# A nanobody against a PadR family regulator

The surface covered by this nanobody is formed mainly by two helical stretches of the target, a PadR family transcriptional regulator from Geminicoccus harenae. One, near the N-terminus, presents a methionine and a run of histidine, lysine and arginine that continues into a loop. The other mixes small and aliphatic side chains with polar ones.

Target sequence: MSIRPGGLSWSVLMAVHKRRGNAYGVTIREEVSAQSRREPSFGAIYTTLQRLEDDGLLTSREGDPTPERGGRAKRLYELTAPGLRALQEASAGLQSQLEGFAVAGGRAG

Starting nanobody: QVQLVESGGGLVQAGGSLRLSCAASRSISSFFSMGWYRQAPGKQRELVADILGNGFINYADSVKGRFTIARDNAKNTAYLQMNSLKPEDTAVYYCNAVLVSRGVEYLWGQGTQVTVSS

In silico complex, binder last:
């Protein structure tokens, strides 16, 4: 499975990776929003999470309640082995593109 | 049963440097990733830096330009060079590794305290 480098799916997978142990809709959206100037809707986040789970790149479970959610349980997401591979492949492509941009980025050409 | 052993923490003045090491009990050449998380009192554990098997590196925004992660496969060790330390960097630092086989295995070190005094 391929994931567009820097797209929403990549951002969600990376957010799950970074927020390991506490990755659910709210914290995933927070992390994705920190990576961009636009804040994706919760609907877009949940649609993406569902698709990534259906594709086998994520799994989820019901976690313990937290004070941040008024004591209600949260659905925690984790990367699968295919999810980690997809993230790694897309991240390598993105890193190569960003390095080219940063080094040559319109100044030096 | 892979173990991760951290070292290099301690007390340092603001502006100073420390180098954390994380030695694995076996070859790290097949690890999917190695990195560092930290946890300050009353806060959740957060990613500081990691390096994936293909060389992709993540840094927390708060440490970019000050911290450098590297790994040395010959020594089965990852290093976190921490420069220009700030009191806000005070935390327990945990080495983490991800291994992928039939499933995903997460390995954690015991943690090493880093304290940055003003």
């Amino acid at each position: 499975m391929s994931i567009r480098p820097g797209g929403l799916s990549w951002s969600v997978l990376m957010a799950v990776h970074k927020r390991r142990g506490n990755a659910y809709g709210v914290t995933i959206r927070e992390e994705v929003s920190a990576q961009s100037r636009r804040e994706p809707s919760f609907g877009a986040i949940y649609t993406t999470l569902q698709r990534l789970e259906d594709d086998g790149l994520l799994t989820s479970r019901e976690g313990d309640p937290t004070p941040e959610r008024g004591g209600r349980a949260k659905r925690l997401y984790e990367l699968t082995a295919p999810g980690l591979r997809a993230l790694q492949e897309a991240s390598a492509g993105l890193q190569s593109q960003l390095e080219g941009f940063a080094v040559a980025g319109g100044r030096a050409g | 049963q892979v173990q991760l052993v951290e070292s290099g923490g301690g007390l340092v003045q603001a502006g100073g440097s420390l180098r954390l090491s994380c030695a694995a009990s076996r070859s790290i050449s097949s690890f999917f990733s190695m990195g560092w998380y930290r946890q300050a009192p009353g806060k959740q554990r957060e990613l500081v830096a990691d390096i994936l098997g293909n060389g992709f590196i993540n840094y927390a925004d708060s440490v970019k330009g000050r911290f450098t992660i590297a790994r040395d496969n010959a020594k089965n060790t990852a290093y976190l060079q921490m420069n220009s330390l700030k009191p806000e960097d005070t935390a327990v630092y945990y080495c983490n590794a991800v291994l992928v086989s039939r499933g995903v295995e997460y390995l954690w070190g015991q943690g090493t305290q880093v304290t940055v005094s003003s």

Residues are numbered sequentially along each chain, without an antibody numbering scheme. All structures and effects came from computation, and none was measured experimentally.

At the start, the binder's CDR2 lay across target M14, H17 and the helix from Q88 to Q95. CDR1 touched target L84, R85 and Q88, while CDR3 and the framework surrounded target R20. Every mutation was made in the binder, and each variant was built on and compared with the best design so far.

## CDR2 and CDR1 against the helices

G53→E + N58→H ranked far lower than the starting design. G53 had grazed target Q88, and N58 had packed against target M14. The variant had no reliable pose, so its contacts could not be read. Replacing glycine can strain a turn, but the loss could not be assigned to either mutation.

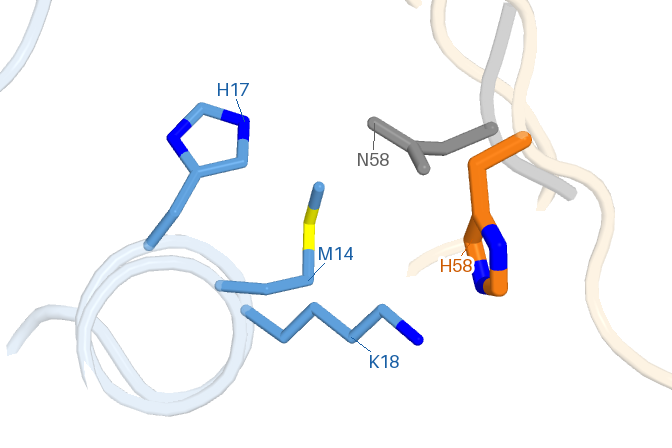
N58→H near target M14, H17 and K18, with the old side chain gray, the new one orange and target residues blue. The close-ups each come from a single predicted structure, whose polar contacts are dashed; only those that persist from model to model count as bonds in the text.

D50→S was a much poorer predicted binder. The aspartate had formed a hydrogen bond with target H17, whereas the serine variant could not be placed with confidence. Serine is shorter and uncharged, so the reach and charge of the carboxylate probably mattered beside this basic patch.

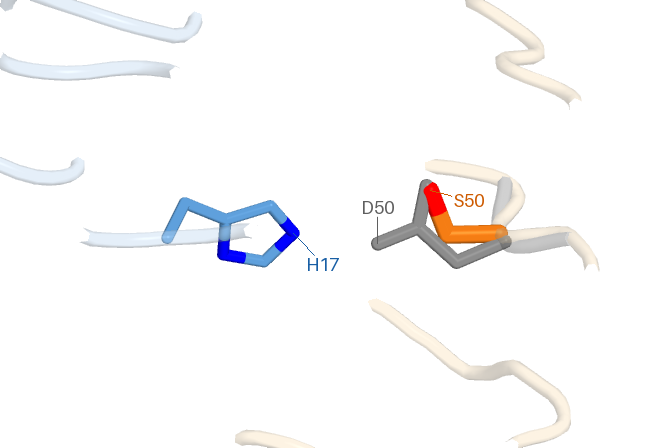
D50→S beside target H17, with the variant laid onto the earlier design's pose.

F56→K was strongly disfavored by the calculation. The phenyl ring had rested on target M14, S91 and Q95, and with lysine no dependable binding mode emerged. A flexible, charged chain was probably a poor substitute for a flat face against methionine.

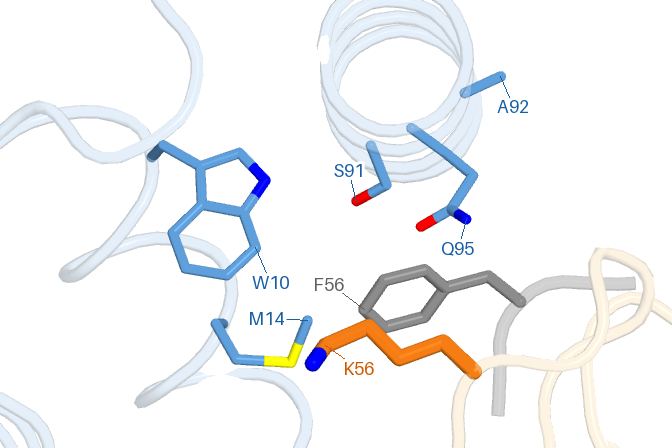
F56→K among target W10, M14, S91, A92 and Q95.

N58→V left the ranking about the same and was not kept. Valine preserved the packing on target M14 and also touched K18, while the backbone of binder F56 gained a hydrogen bond to target Q95. Additional contacts thus did not guarantee better predicted affinity.

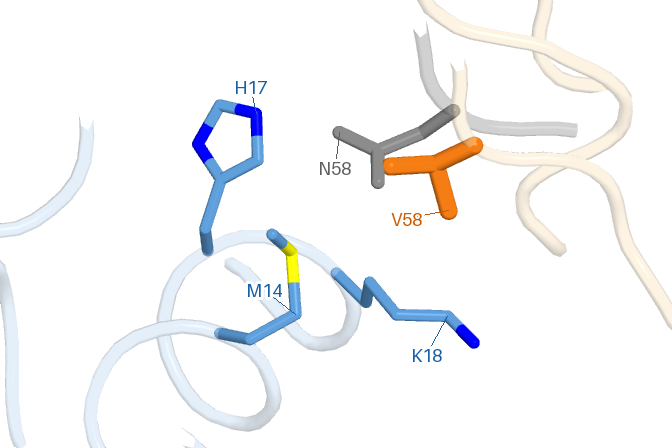
N58→V beside target M14, H17 and K18.

F32→Q + N58→F was expected to reduce affinity. F32 had packed on target L84, R85 and Q88; glutamine kept the L84 packing and hydrogen-bonded to Q88. F58 added target K18 to the M14 contact. Binder D50 gained a salt bridge with target R20, but binder Y37 lost its hydrogen bond to the target's H17 backbone. The new polar contacts may not have repaid what was lost, although neither mutation was tested alone.

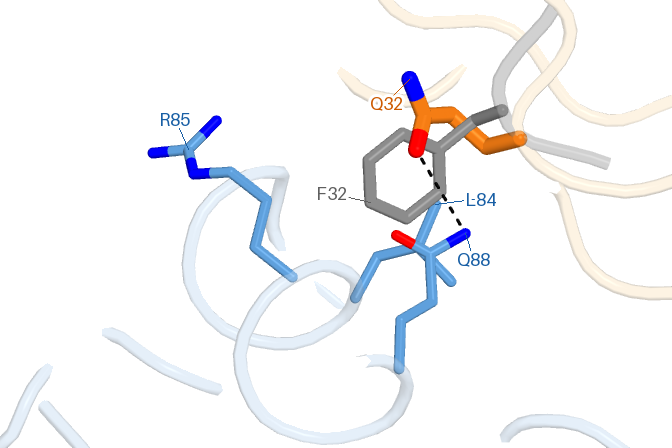
F32→Q beside target L84, R85 and Q88.

D50→V + G55→T ranked far lower, leaving the starting design in place. D50 had bonded to target H17 and G55 had brushed target Q95, but the variant's pose was too uncertain to interpret. Losing the carboxylate could have sufficed, as with serine, though the threonine may also have contributed.

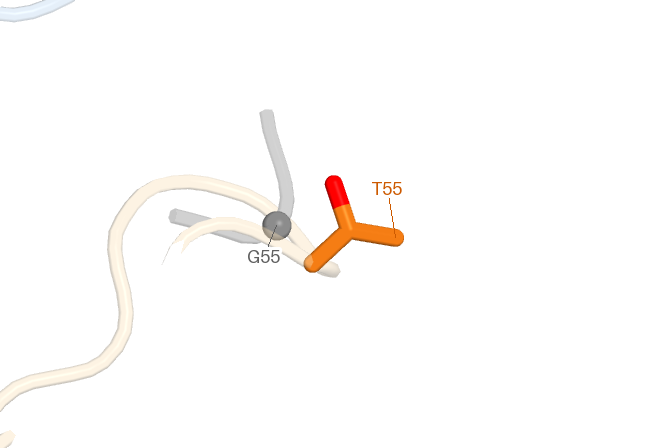
G55→T, with the variant laid onto the earlier design's pose and no target residue close enough to draw.

L52→W was expected to enhance affinity and became the best design so far. Leucine had packed only on target Q88, whereas tryptophan reached M14, L87, Q88 and S91. The backbone of binder S101 also gained a hydrogen bond to target R85. The broad indole ring apparently filled space between the helices that leucine had left open.

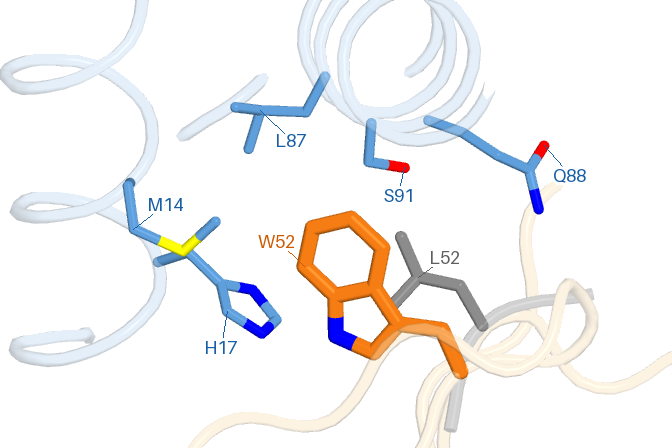
L52→W among target M14, H17, L87, Q88 and S91.

G55→Y was a far poorer predicted binder than the W52 design. Glycine had been at the margin of target Q95, and tyrosine found no consistent partner. Binder W52 picked up target H17, but binder N54 lost its hydrogen bond to the target's Q88 backbone. The turn may depend on a backbone shape that glycine adopts easily, which would also fit the earlier threonine variant.

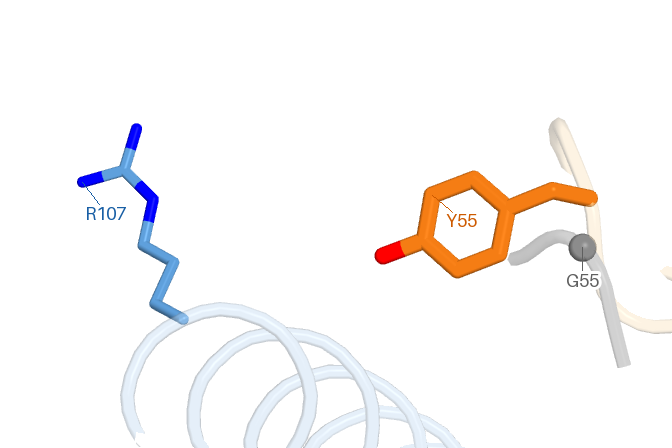
G55→Y near target R107.

Y59→S made no appreciable difference to the ranking and was not carried forward. Neither side chain held a steady contact with the target in this comparison, which probably explains why removing a whole ring mattered so little.

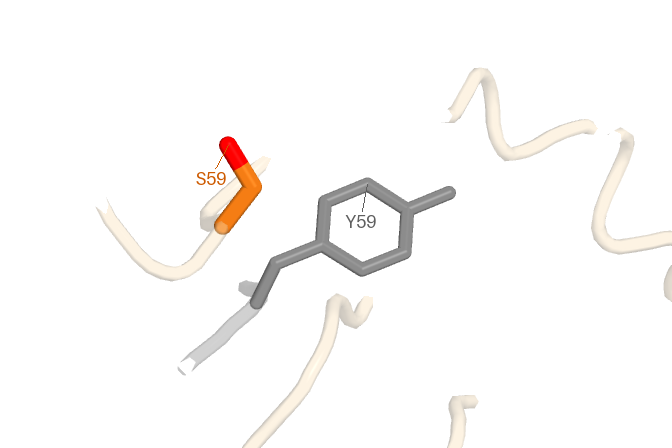
Y59→S, with no target residue close enough to draw.

## CDR3 and CDR2, from the basic loop to the helices

N96→W was disfavored by the calculation. Asparagine had hydrogen-bonded to target R20, while tryptophan packed against H17 and R20. Binder Y37 lost both its hydrogen bond and its packing with that arginine. The bulky ring seems to have disturbed an existing polar arrangement.

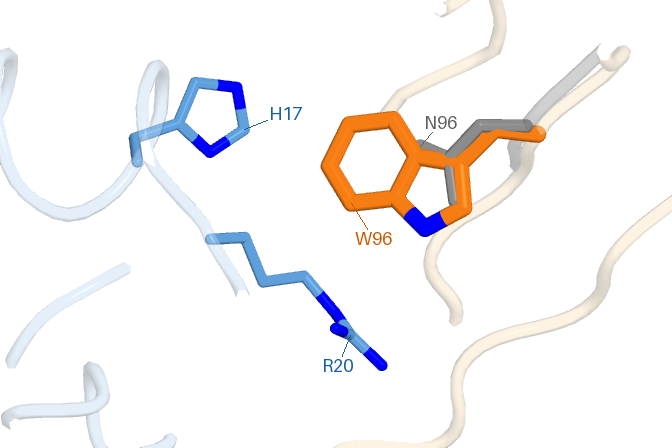
N96→W beside target H17 and R20.

F56→Y + R102→E was a better predicted binder, and both mutations joined W52 in the best design so far. F56 had by then packed on target W10, M14 and S91; tyrosine retained M14 and S91, and binder W52 gained target H17. R102 had only skimmed target A81, and glutamate lightly touched A81 and R85. A negative charge may suit the neighborhood of R85, but no salt bridge appeared, and neither mutation could be credited alone.

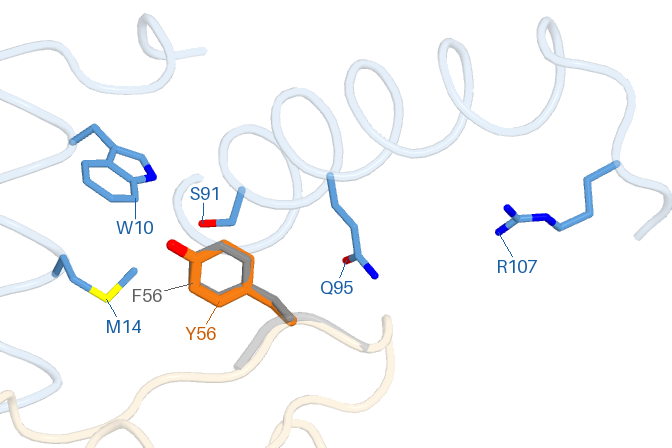
F56→Y among target W10, M14, S91, Q95 and R107.

N58→T ranked far lower. Asparagine in this design packed on target K18, and so did threonine, so the contacts did not explain the drop. Similarly shaped valine had been neutral in the starting design, which cautions against transferring a result between backgrounds.

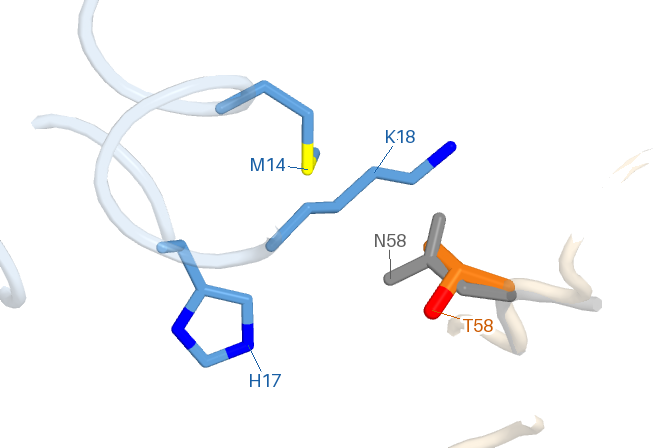
N58→T near target M14, H17 and K18.

W52→H was expected to reduce affinity. Tryptophan had spanned target M14, H17, L87, Q88 and S91, while histidine kept only M14. New packing of binder F32 on target H17 and binder Y56 on target W10 did not compensate. A smaller, more polar ring was apparently unable to bridge the helices.

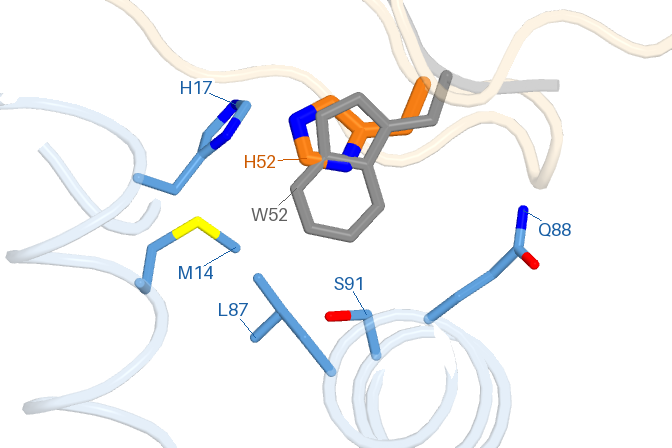
W52→H among target M14, H17, L87, Q88 and S91.

Y106→T was favored by the calculation and was added to the best design so far. Tyrosine had packed on target R20; threonine did so too and also formed a hydrogen bond with it. Binder Y37 gained a hydrogen bond to the target's K18 backbone and binder Y56 packed on target Q95, although binder Q44 lost its bond to target N22. The short side chain may have placed its hydroxyl better for the arginine and let the framework settle differently.

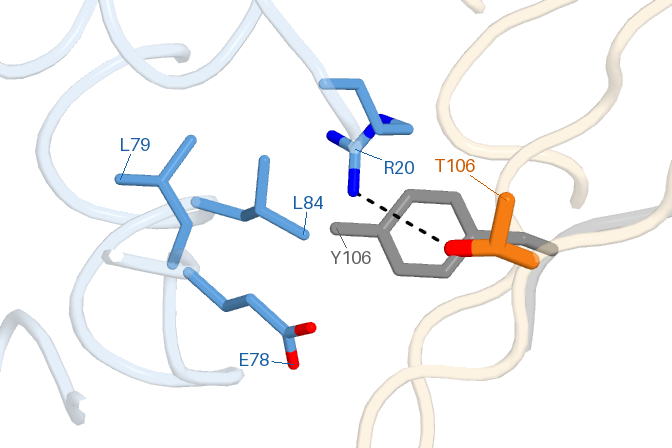
Y106→T near target R20, E78, L79 and L84.

Y56→R + N96→H was a much poorer predicted binder. Tyrosine had covered target M14, S91 and Q95, whereas arginine lay against W10 and S91. Histidine hydrogen-bonded to and packed on target R20, which N96 by then hardly reached. The binder shifted, however, and its Y37 and N58 lost their contacts with target K18. The result echoed lysine at position 56, though the histidine may have shared responsibility.

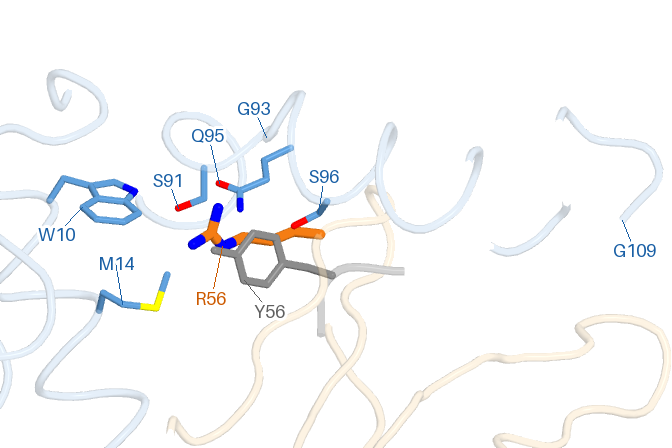
Y56→R among target W10, M14, S91, Q95 and neighboring residues.

## CDR2 along the long helix

N54→S + Y56→L ranked lower. N54 had packed on target Q88 and bonded to its backbone, but serine only grazed Q88 and Q95. Leucine lost the tyrosine's contact with target M14 and scarcely met S91 and Q95. Binder Y37 and N58 again let go of target K18. Both smaller side chains seemed to fall short of the surface, and their effects could not be separated.

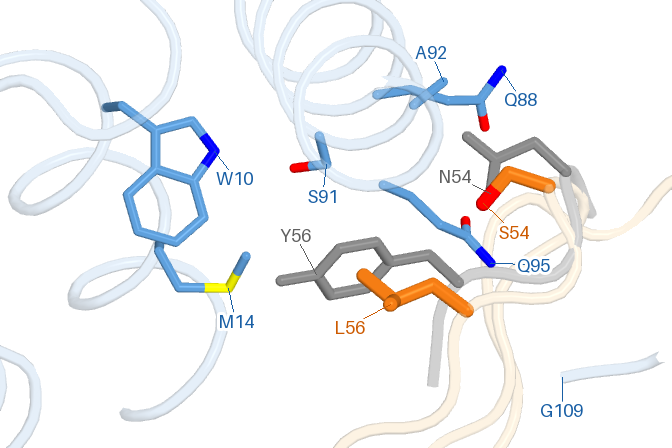
N54→S + Y56→L near target W10, M14, Q88, S91, A92 and Q95.

N54→I left predicted affinity essentially unchanged, and asparagine was retained. Isoleucine gave up the hydrogen bond to the target's Q88 backbone but packed on Q88 and A92. Nonpolar contact apparently made up for the bond, so its loss alone was unlikely to explain the G55→Y result.

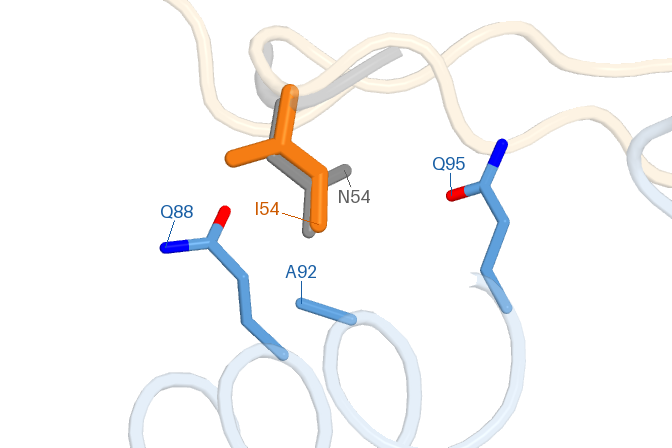
N54→I beside target Q88, A92 and Q95.

W52→L, a return to the original residue, was strongly disfavored by the calculation. In place of tryptophan's packing on target M14, H17, L87, Q88 and S91, leucine made only glancing contact with H17 and S91. Binder N54 gained target A92 and binder Y56 gained target W10, but binder Y37 lost its bond to the target's K18 backbone. The reversal suggested that the improved interface still depended on the large ring.

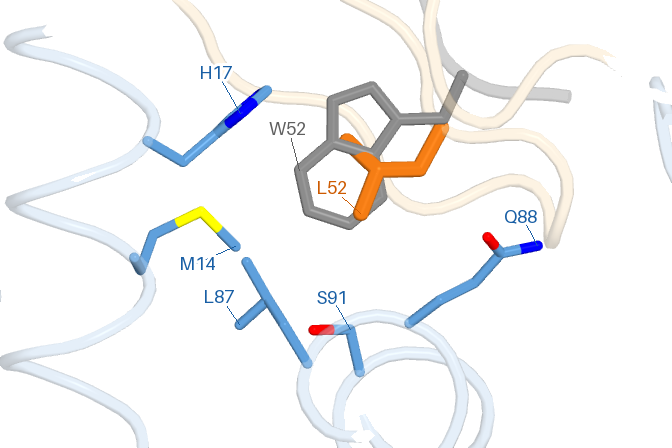
W52→L among target M14, H17, L87, Q88 and S91.

## The interface as a whole

The best design overall carried L52→W + F56→Y + R102→E + Y106→T. It ranked far higher than the start and had a confidently predicted interface.

Final nanobody: QVQLVESGGGLVQAGGSLRLSCAASRSISSFFSMGWYRQAPGKQRELVADIWGNGYINYADSVKGRFTIARDNAKNTAYLQMNSLKPEDTAVYYCNAVLVSEGVETLWGQGTQVTVSS

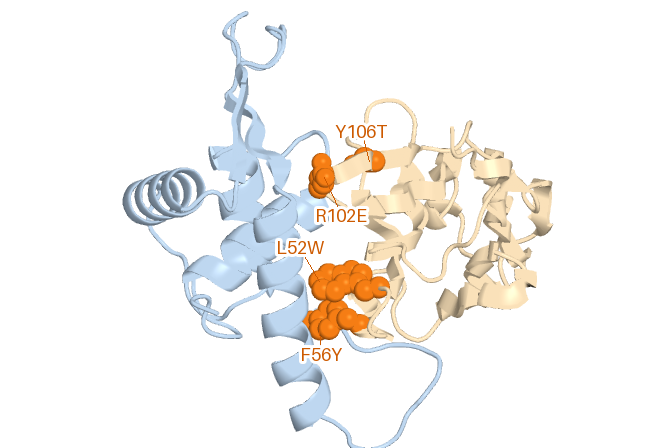
The final complex, with the target pale blue, the binder pale orange and the side chains that differ from the start as orange spheres.

The predictions favored an aromatic center with polar anchors beside it. Binder position 52 did best with tryptophan, spanning target M14, H17, L87, Q88 and S91. Position 56 suited phenylalanine or tyrosine over target M14 and S91. Along the basic stretch, the calculation favored aspartate at binder position 50 for target H17 and a small hydroxyl-bearing threonine at 106 for target R20.

Binder Y37, bonded to the backbone of target H17 and K18, and binder V100 and V104, packed on target A81 and L84, supported the modelled interface but were never varied. Binder F32 also packed on target L84, and was replaced only in a pair. Binder E102 was retained without separate evidence of its value. Position 54 tolerated isoleucine and position 59 serine, while position 58 was hard to anticipate.

The predictions argued against shrinking binder W52, removing the D50 carboxylate, placing a positive charge at 56 or crowding target R20 with a bulky ring at 96. They also favored keeping glycine at binder position 55 and, on weaker evidence, at 53.